Engineer: The target is the bacterial ribosome assembly RNA-binding protein YhbY: MYLIGKPAKYLRGLGHHLSPMAMIGKEGITDNLVAAVDNVLNAHELVKVKLQDGCPYEKKEAAELLAQKTKSAIAQIIGKTFLLYRENKKLKDDKKISVPKK

The starting nanobody, numbered sequentially along its chain, is: EVQLVESGGGLVQAGGSLGLSCSASGLISNFIIMGWYRQAPGKQREFVARIIGGGDIRYADTVKGRFTISRDNAKNTVYLQMNSLKPEDTAVYYCSSTDANGVEYWGQGTLVTVSS

In silico complex, binder last:
Amino acid sequence: MYLIGKPAKYLRGLGHHLSPMAMIGKEGITDNLVAAVDNVLNAHELVKVKLQDGCPYEKKEAAELLAQKTKSAIAQIIGKTFLLYRENKKLKDDKKISVPKK
Amino acid sequence: EVQLVESGGGLVQAGGSLGLSCSASGLISNFIIMGWYRQAPGKQREFVARIIGGGDIRYADTVKGRFTISRDNAKNTVYLQMNSLKPEDTAVYYCSSTDANGVEYWGQGTLVTVSS
Repeated sequence: MYLIGKPAKYLRGLGHHLSPMAMIGKEGITDNLVAAVDNVLNAHELVKVKLQDGCPYEKKEAAELLAQKTKSAIAQIIGKTFLLYRENKKLKDDKKISVPKK
Repeated sequence: EVQLVESGGGLVQAGGSLGLSCSASGLISNFIIMGWYRQAPGKQREFVARIIGGGDIRYADTVKGRFTISRDNAKNTVYLQMNSLKPEDTAVYYCSSTDANGVEYWGQGTLVTVSS
């Protein structure tokens, strides 16, 4: 799923300053990568992923596949990076991102 | 080993201002959440403010408009500017940080005393 509107704009702004937290290399989207991305999404609801040299996917394909495997939404695809978002309702309020609704 | 060190606490009169800082040591480049909590004598620790990434900021209702949180990501440092201080702001203030894996780190605390 692709995020649109005010939620997507907010998350793109927030993610602009984040360093990549996961990398997709020549081995592609492995089970270990999916688990690592899942852990970051559980902790922080947002993850920036970078495609390294040798990645067998184009950026749109990689973002869609990883979003599907982690049940997350795509907030942005830009350059060799993309942002995935997944709300974690079990997080305490002081740990949750204040995503605008509209 | 990650350590958080608060500084800037002290005694201040009501209506005054005080700036706190907290530096993280031990090469944690992926601090995602940094924040401040406080604990008054005989009370539970309560949330004050936190900043996520590049600027998702939240304040407790009791400090909104008086306190300002900011961070310097290059220095792994978070700041709390406290203005219009009240005696009820008297507490030990703790710095907190949460890394990319969700691990929380806490400082030792710095005492802020606001006298009338």

Analyst: Every structure and binding outcome here comes from prediction rather than measurement.

Engineer: Is predicted binding gained or reduced with D56Y, in the binder's CDR2?

Analyst: Greatly reduced. The binder's Asp56 hydrogen-bonds to the target's Tyr10 and Ser98 backbone, and lies against Leu14 and Ile97. The tyrosine variant can't be placed reliably, so I can only infer that a bulky ring fits this spot poorly. The starting design remains the template for the next change.

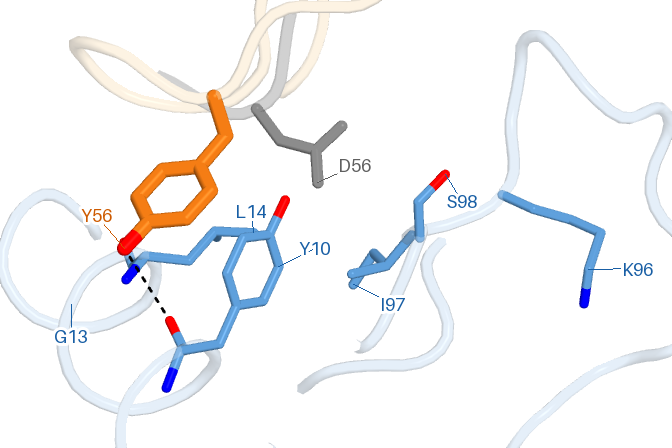
D56Y is shown with the old side chain in gray, the new one in orange and target residues, including Tyr10, Leu14, Ile97 and Ser98, in blue. Only one of the repeated predictions is pictured each time, with dashes for its possible hydrogen bonds; the discussion ignores those that don't recur across predictions.

Engineer: What's the predicted effect of A100G, in CDR3, on binding?

Analyst: Negative. The backbone of the binder's Ala100 hydrogen-bonds to the target's His44, while the glycine variant's position is uncertain. Glycine could offer the same bond, but losing the methyl group may loosen the loop.

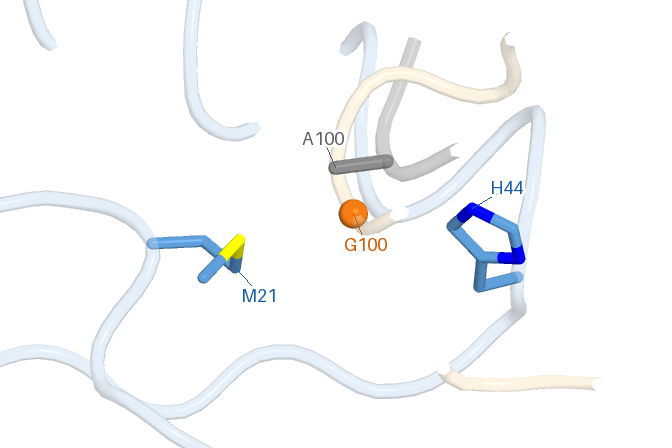
A100G is shown beside the target's Met21 and His44.

Engineer: Is I52E, in CDR2, expected to make the binder stickier?

Analyst: No, far less sticky. The binder's Ile52 rests against the target's Ile97, and no dependable arrangement emerges with glutamate. Putting a charge against that hydrophobic side chain is probably costly.

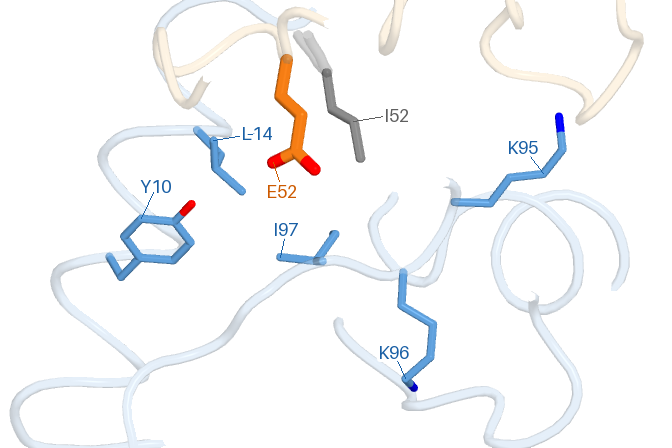
I52E is shown with target residues including Leu14, Lys95 and Ile97.

Engineer: Is the N30Q variant, changed in CDR1, predicted to bind more strongly?

Analyst: Yes, much more strongly, and it becomes the template. The binder's Asn30 has no lasting contact, whereas Gln30 lies against the target's Ser19 and hydrogen-bonds to its backbone. The extra methylene probably lets the amide reach that loop. A backbone hydrogen bond also appears between the binder's Gly54 and the target's Leu14.

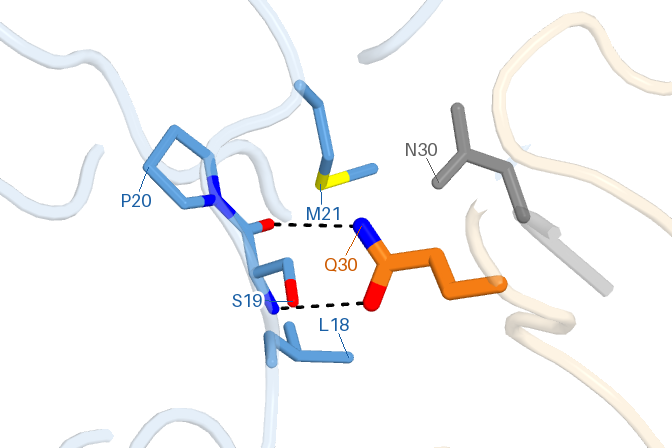
N30Q is shown beside the target's Leu18, Ser19, Pro20 and Met21.

Engineer: Is a variant with G102P and E104R, both in CDR3, predicted to bind worse than the template?

Analyst: Yes, far worse. The binder's Gly102 only grazes the target's Ala43 and His44, while its Glu104 forms a salt bridge with the target's Lys95. The variant has no trustworthy placement. Arginine could repel the lysine and proline could distort the loop, but the trial doesn't separate them.

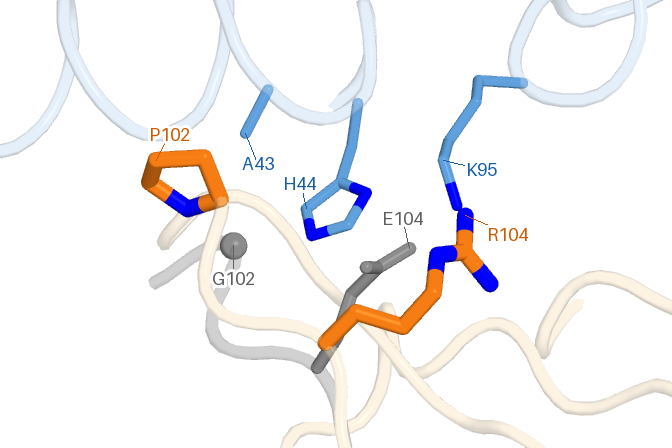
G102P and E104R are laid onto the earlier design's pose, near the target's Ala43, His44 and Lys95.

Engineer: Is computed binding gained or reduced with T98N and E104H, also in CDR3?

Analyst: Sharply reduced. The binder's Thr98 sits against the target's His44, but Asn98 only brushes that residue and Lys95. At binder position 104, histidine leaves a faint touch in place of the salt bridge. Either loss could contribute.

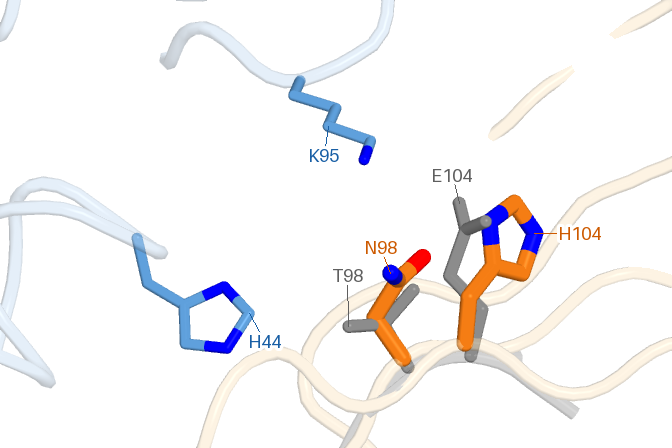
T98N and E104H are shown with the target's His44 and Lys95.

Engineer: What's the modelled effect on binding of Q30L with D56H?

Analyst: Strongly negative. The complex is too uncertain to read new contacts from. Leucine can't make the side-chain hydrogen bond to the target's Ser19, and histidine replaces a small acid beside the target's Tyr10 and Ser98 with a ring, so both are plausible causes.

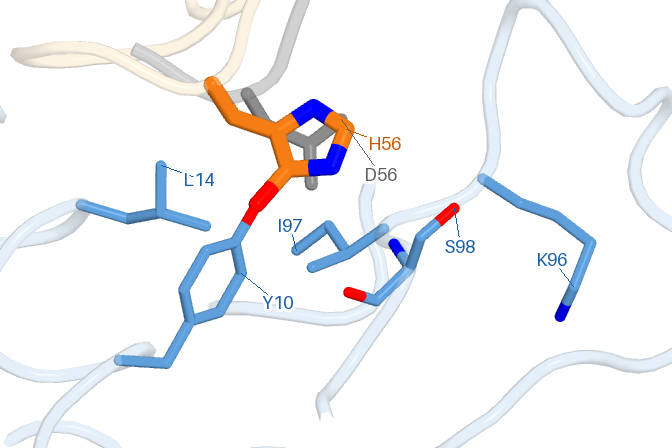
D56H is shown with target residues including Tyr10, Leu14, Ile97 and Ser98.

Engineer: Do I52R and G54S, both in CDR2, make the binder stickier?

Analyst: No, it's predicted to be far less sticky, with no clear binding position. Arginine puts a long, charged side chain where isoleucine meets the target's Ile97. Serine may restrict the binder's backbone where Gly54 bonds to the target's Leu14. Their shares are unknown.

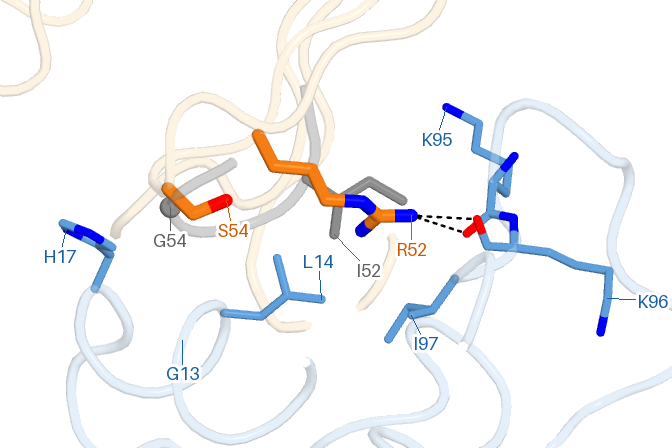
I52R and G54S are shown with target residues including Leu14, His17 and Ile97.

Engineer: Is the I32V variant, changed in CDR1, predicted to bind more strongly?

Analyst: No, it appears comparable, and the template keeps Ile32. That isoleucine contacts the target's Met21 and His44, whereas valine contacts Leu18 and His44. The backbone hydrogen bonds from the binder's Gly54 and Ala100 disappear, which suggests that neither is indispensable.

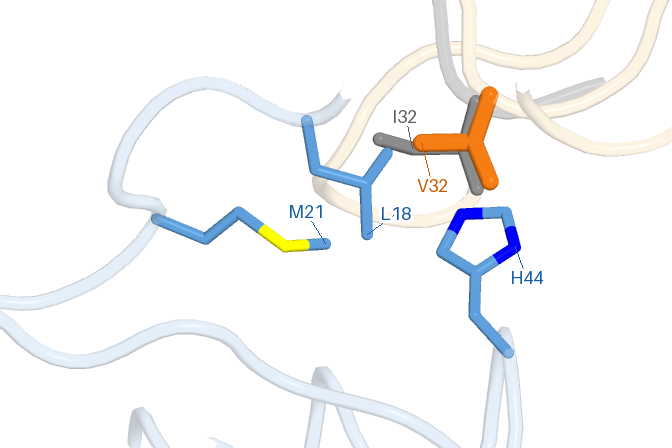
I32V is shown beside the target's Leu18, Met21 and His44.

Engineer: Is the I32T variant worse at binding than the template?

Analyst: Yes, far worse in the prediction. Thr32 loses the isoleucine's steady contacts, and the binder's Ile33 and Thr98 also stop resting on the target's His44. The binder's Gly54 bond goes too. New contacts from its Gln30 and Phe31, around the target's Leu18 and Met21, don't compensate. Threonine is shaped much like valine, so its polar hydroxyl is the likely problem.

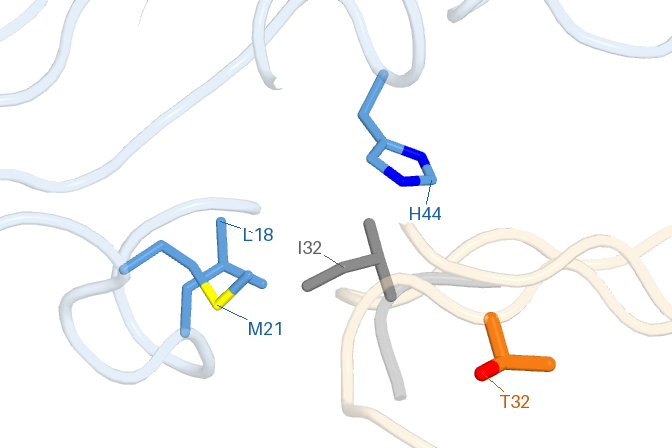
I32T is shown beside the target's Leu18, Met21 and His44.

Engineer: Is predicted binding gained or reduced with D56I?

Analyst: Greatly reduced, and the variant's placement is unresolved. Isoleucine might seem suited to the target's Leu14 and Ile97, but its side chain can't replace aspartate's hydrogen bonds. I infer that hydrophobic contact alone isn't enough here.

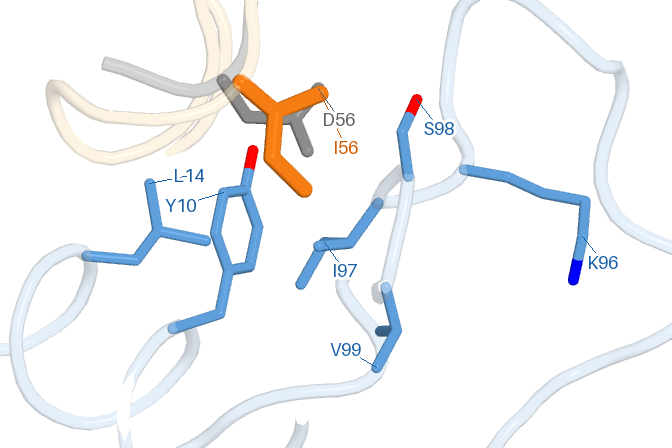
D56I is laid onto the earlier design's pose, near target residues including Tyr10, Leu14, Ile97 and Ser98.

Engineer: What's the predicted effect of A100V on binding?

Analyst: Positive. In the template, the binder's Ala100 touches the target's Met21 and bonds through its backbone to His44. Valine keeps both interactions and also reaches the target's Val40, on a helix. With glycine worse and valine better than alanine, this hydrophobic patch seems to reward fuller coverage. Val100 joins the template.

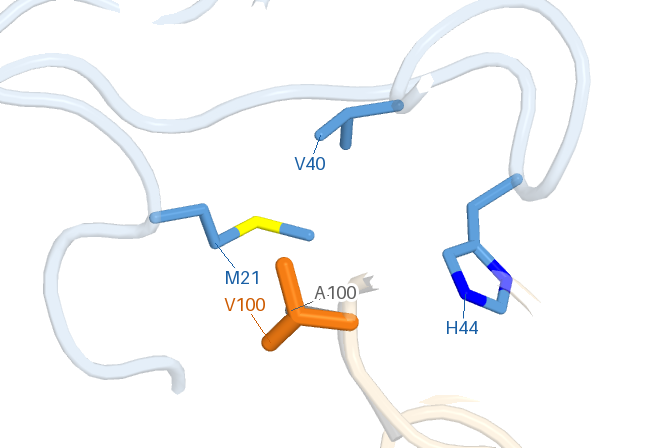
A100V is shown with the target's Met21, Val40 and His44.

Engineer: Is T98L expected to make the binder stickier?

Analyst: No, about equally sticky, so the template keeps Thr98. Threonine lies against the target's His44 and hydrogen-bonds to Lys95, while leucine simply rests against both. The binder's Glu104 also loses its salt bridge. Added nonpolar contact may offset the lost polar interactions.

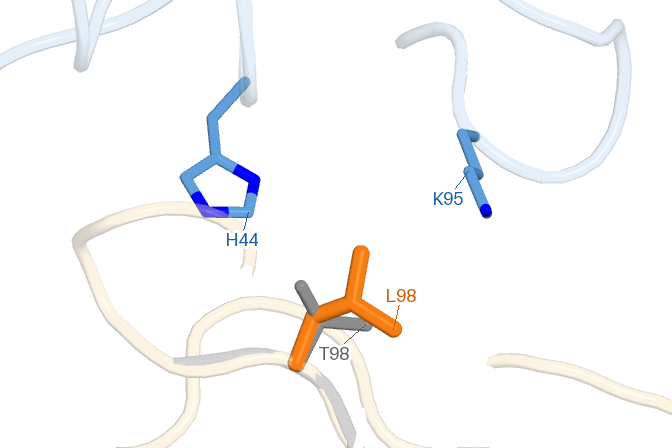
T98L is shown with the target's His44 and Lys95.

Engineer: Is a variant with R50K and G53F, both in CDR2, predicted to bind more strongly?

Analyst: No, much more weakly. The binder's Arg50 hydrogen-bonds to the target's backbone at Asp94 and Lys96, and lysine keeps only the Asp94 bond. Where glycine skims the target's Leu14 and Leu18, phenylalanine presses against them and against His44, Leu46 and Ile97. Meanwhile, the binder's Phe47 leaves the target's Asp94, and its Ile52 trades the target's Ile97 for Lys95. The ring may displace its neighbors, or the lost arginine bond may matter more.

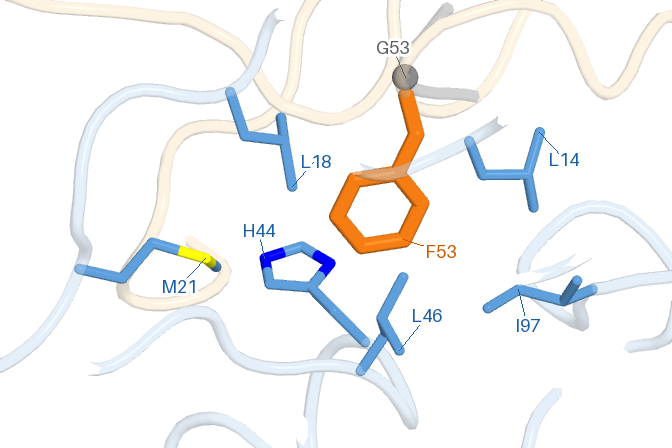
G53F is shown with target residues including Leu14, Leu18, His44, Leu46 and Ile97.

Engineer: Is the I52L variant predicted to bind worse than the template?

Analyst: Yes, far worse. Leucine still meets the target's Ile97, but the binder's Asp56 no longer does, and its Gly54 loses the bond to the target's Leu14. Different branching may shift CDR2, though these small differences don't fully explain so large a drop.

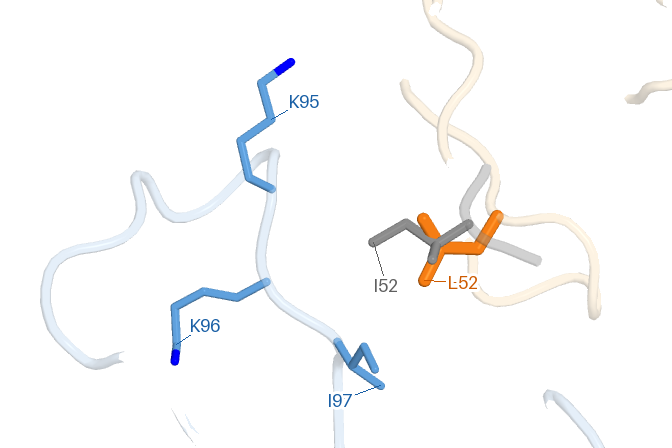
I52L is shown beside the target's Lys95, Lys96 and Ile97.

Engineer: Is modelled binding gained or reduced with D56Q?

Analyst: Greatly reduced. Glutamine keeps the hydrogen bonds to the target's Tyr10 and Ser98 backbone and loses only the contact with Leu14, so the contacts explain little. Aspartate's charge or shorter reach may be what counts.

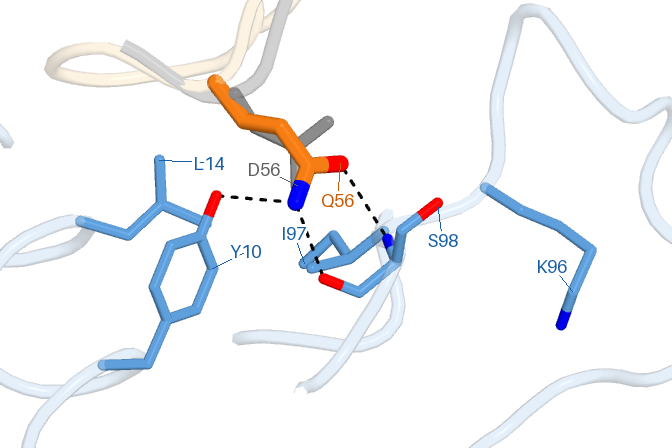
D56Q is shown with target residues including Tyr10, Leu14, Ile97 and Ser98.

Engineer: What's the predicted effect on binding of Q30S with I32L?

Analyst: Strongly negative. The binder's Leu32 retains isoleucine's contacts with the target's Met21 and His44, but its Ser30 loses hold of the target's Ser19. The binder's Gly54 bond also goes, while its Asp56 gains a hydrogen bond to the target's Ser98. Serine may be too short, like asparagine, but I can't rule out a cost from leucine.

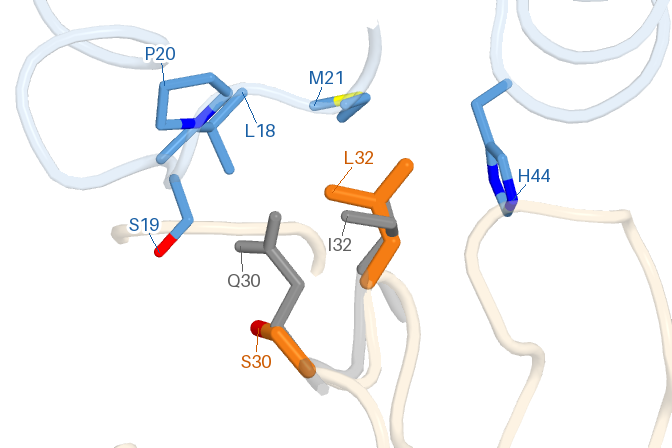
I32L and Q30S are shown with target residues including Ser19, Met21 and His44.

Engineer: Do S29K in CDR1 and G55I in CDR2 make the binder stickier?

Analyst: Yes, it's predicted to be stickier, and both changes enter the template. Binder position 29 has no persistent contact with either side chain. At position 55, glycine hardly reaches the target's Tyr10 and Leu14, whereas isoleucine settles onto that helix at Gly13 and Leu14. The binder's Asp56 gains a hydrogen bond to the target's Ser98, though its contact with Leu14 and the binder's Gly54 bond are lost. The new hydrophobic contact is the likelier cause, but neither change is tested alone.

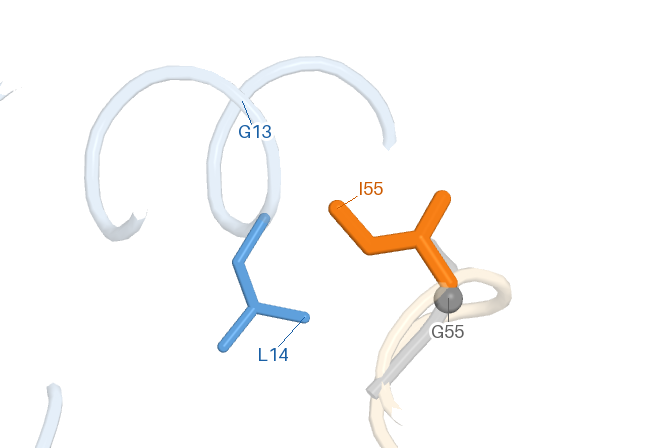
G55I is shown beside the target's Gly13 and Leu14.

Engineer: Is a variant with I55R and D56T predicted to bind more strongly?

Analyst: No, much more weakly. Arginine leaves the target's Gly13 and Leu14 for His17. Threonine touches the target's Leu14 but makes none of aspartate's hydrogen bonds, and the binder's Ile52 comes away from the target's Ile97. This fits the other replacements of the binder's Asp56, although arginine may add to the cost.

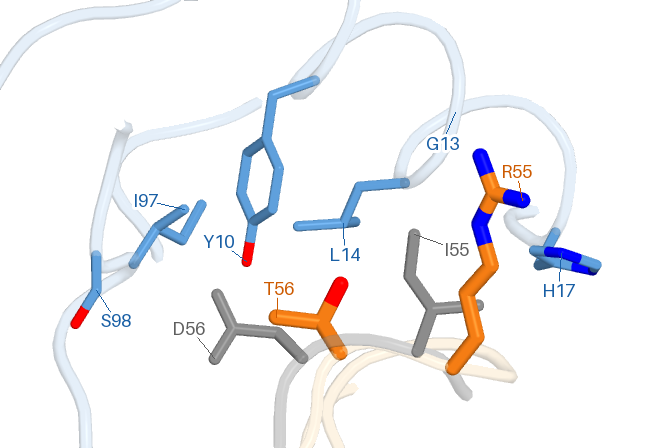
D56T and I55R are shown with target residues including Tyr10, Leu14, His17 and Ser98.

Engineer: Which design comes out best overall?

Analyst: The one carrying S29K, N30Q, G55I and A100V. It has a confidently modelled interface and is predicted to bind far better than the start. Its sequence is: EVQLVESGGGLVQAGGSLGLSCSASGLIKQFIIMGWYRQAPGKQREFVARIIGGIDIRYADTVKGRFTISRDNAKNTVYLQMNSLKPEDTAVYYCSSTDVNGVEYWGQGTLVTVSS

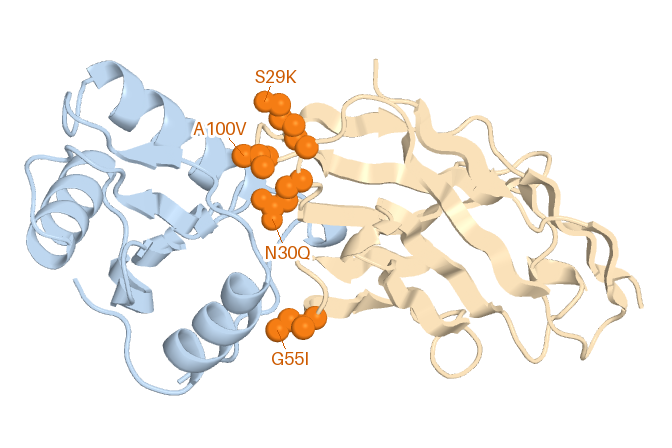
The whole final complex is shown with the target in pale blue, the binder in pale orange and the side chains that differ from the start as orange spheres.

Engineer: What does this target want from a binder?

Analyst: The predictions favor polar contacts along the target's Asp93 to Ser98 stretch. The binder's Asp56 links the target's Ser98 to Tyr10, and every replacement tried, alone or paired, fares far worse. The binder's Arg50 and Arg58 bond to that stretch's backbone, its framework Tyr37 and Phe47 meet the target's Asp94, and its Thr98 and Glu104 engage the target's Lys95. Several of these are never changed alone, so their individual importance is uncertain. Elsewhere, glutamine at binder position 30 is favored, apparently for reaching the target's Ser19 backbone.

They also favor closely fitted hydrophobic side chains on the binder: Ile52 against the target's Ile97, isoleucine or valine at 32 against the target's His44, Val100 against the target's Met21 and Val40, and probably Ile55 against the target's Gly13 and Leu14. The binder's Ile33 and CDR3 backbone help surround the target's His44.

The predictions argue against replacing the binder's Asp56 or Ile52, even with similar residues, and against polar threonine at 32 or glycine at 100. More tentatively, since the evidence comes from paired changes, they disfavor a large ring at 53 and a positive charge at 104. Extra contacts offer no assured gain when established ones are displaced.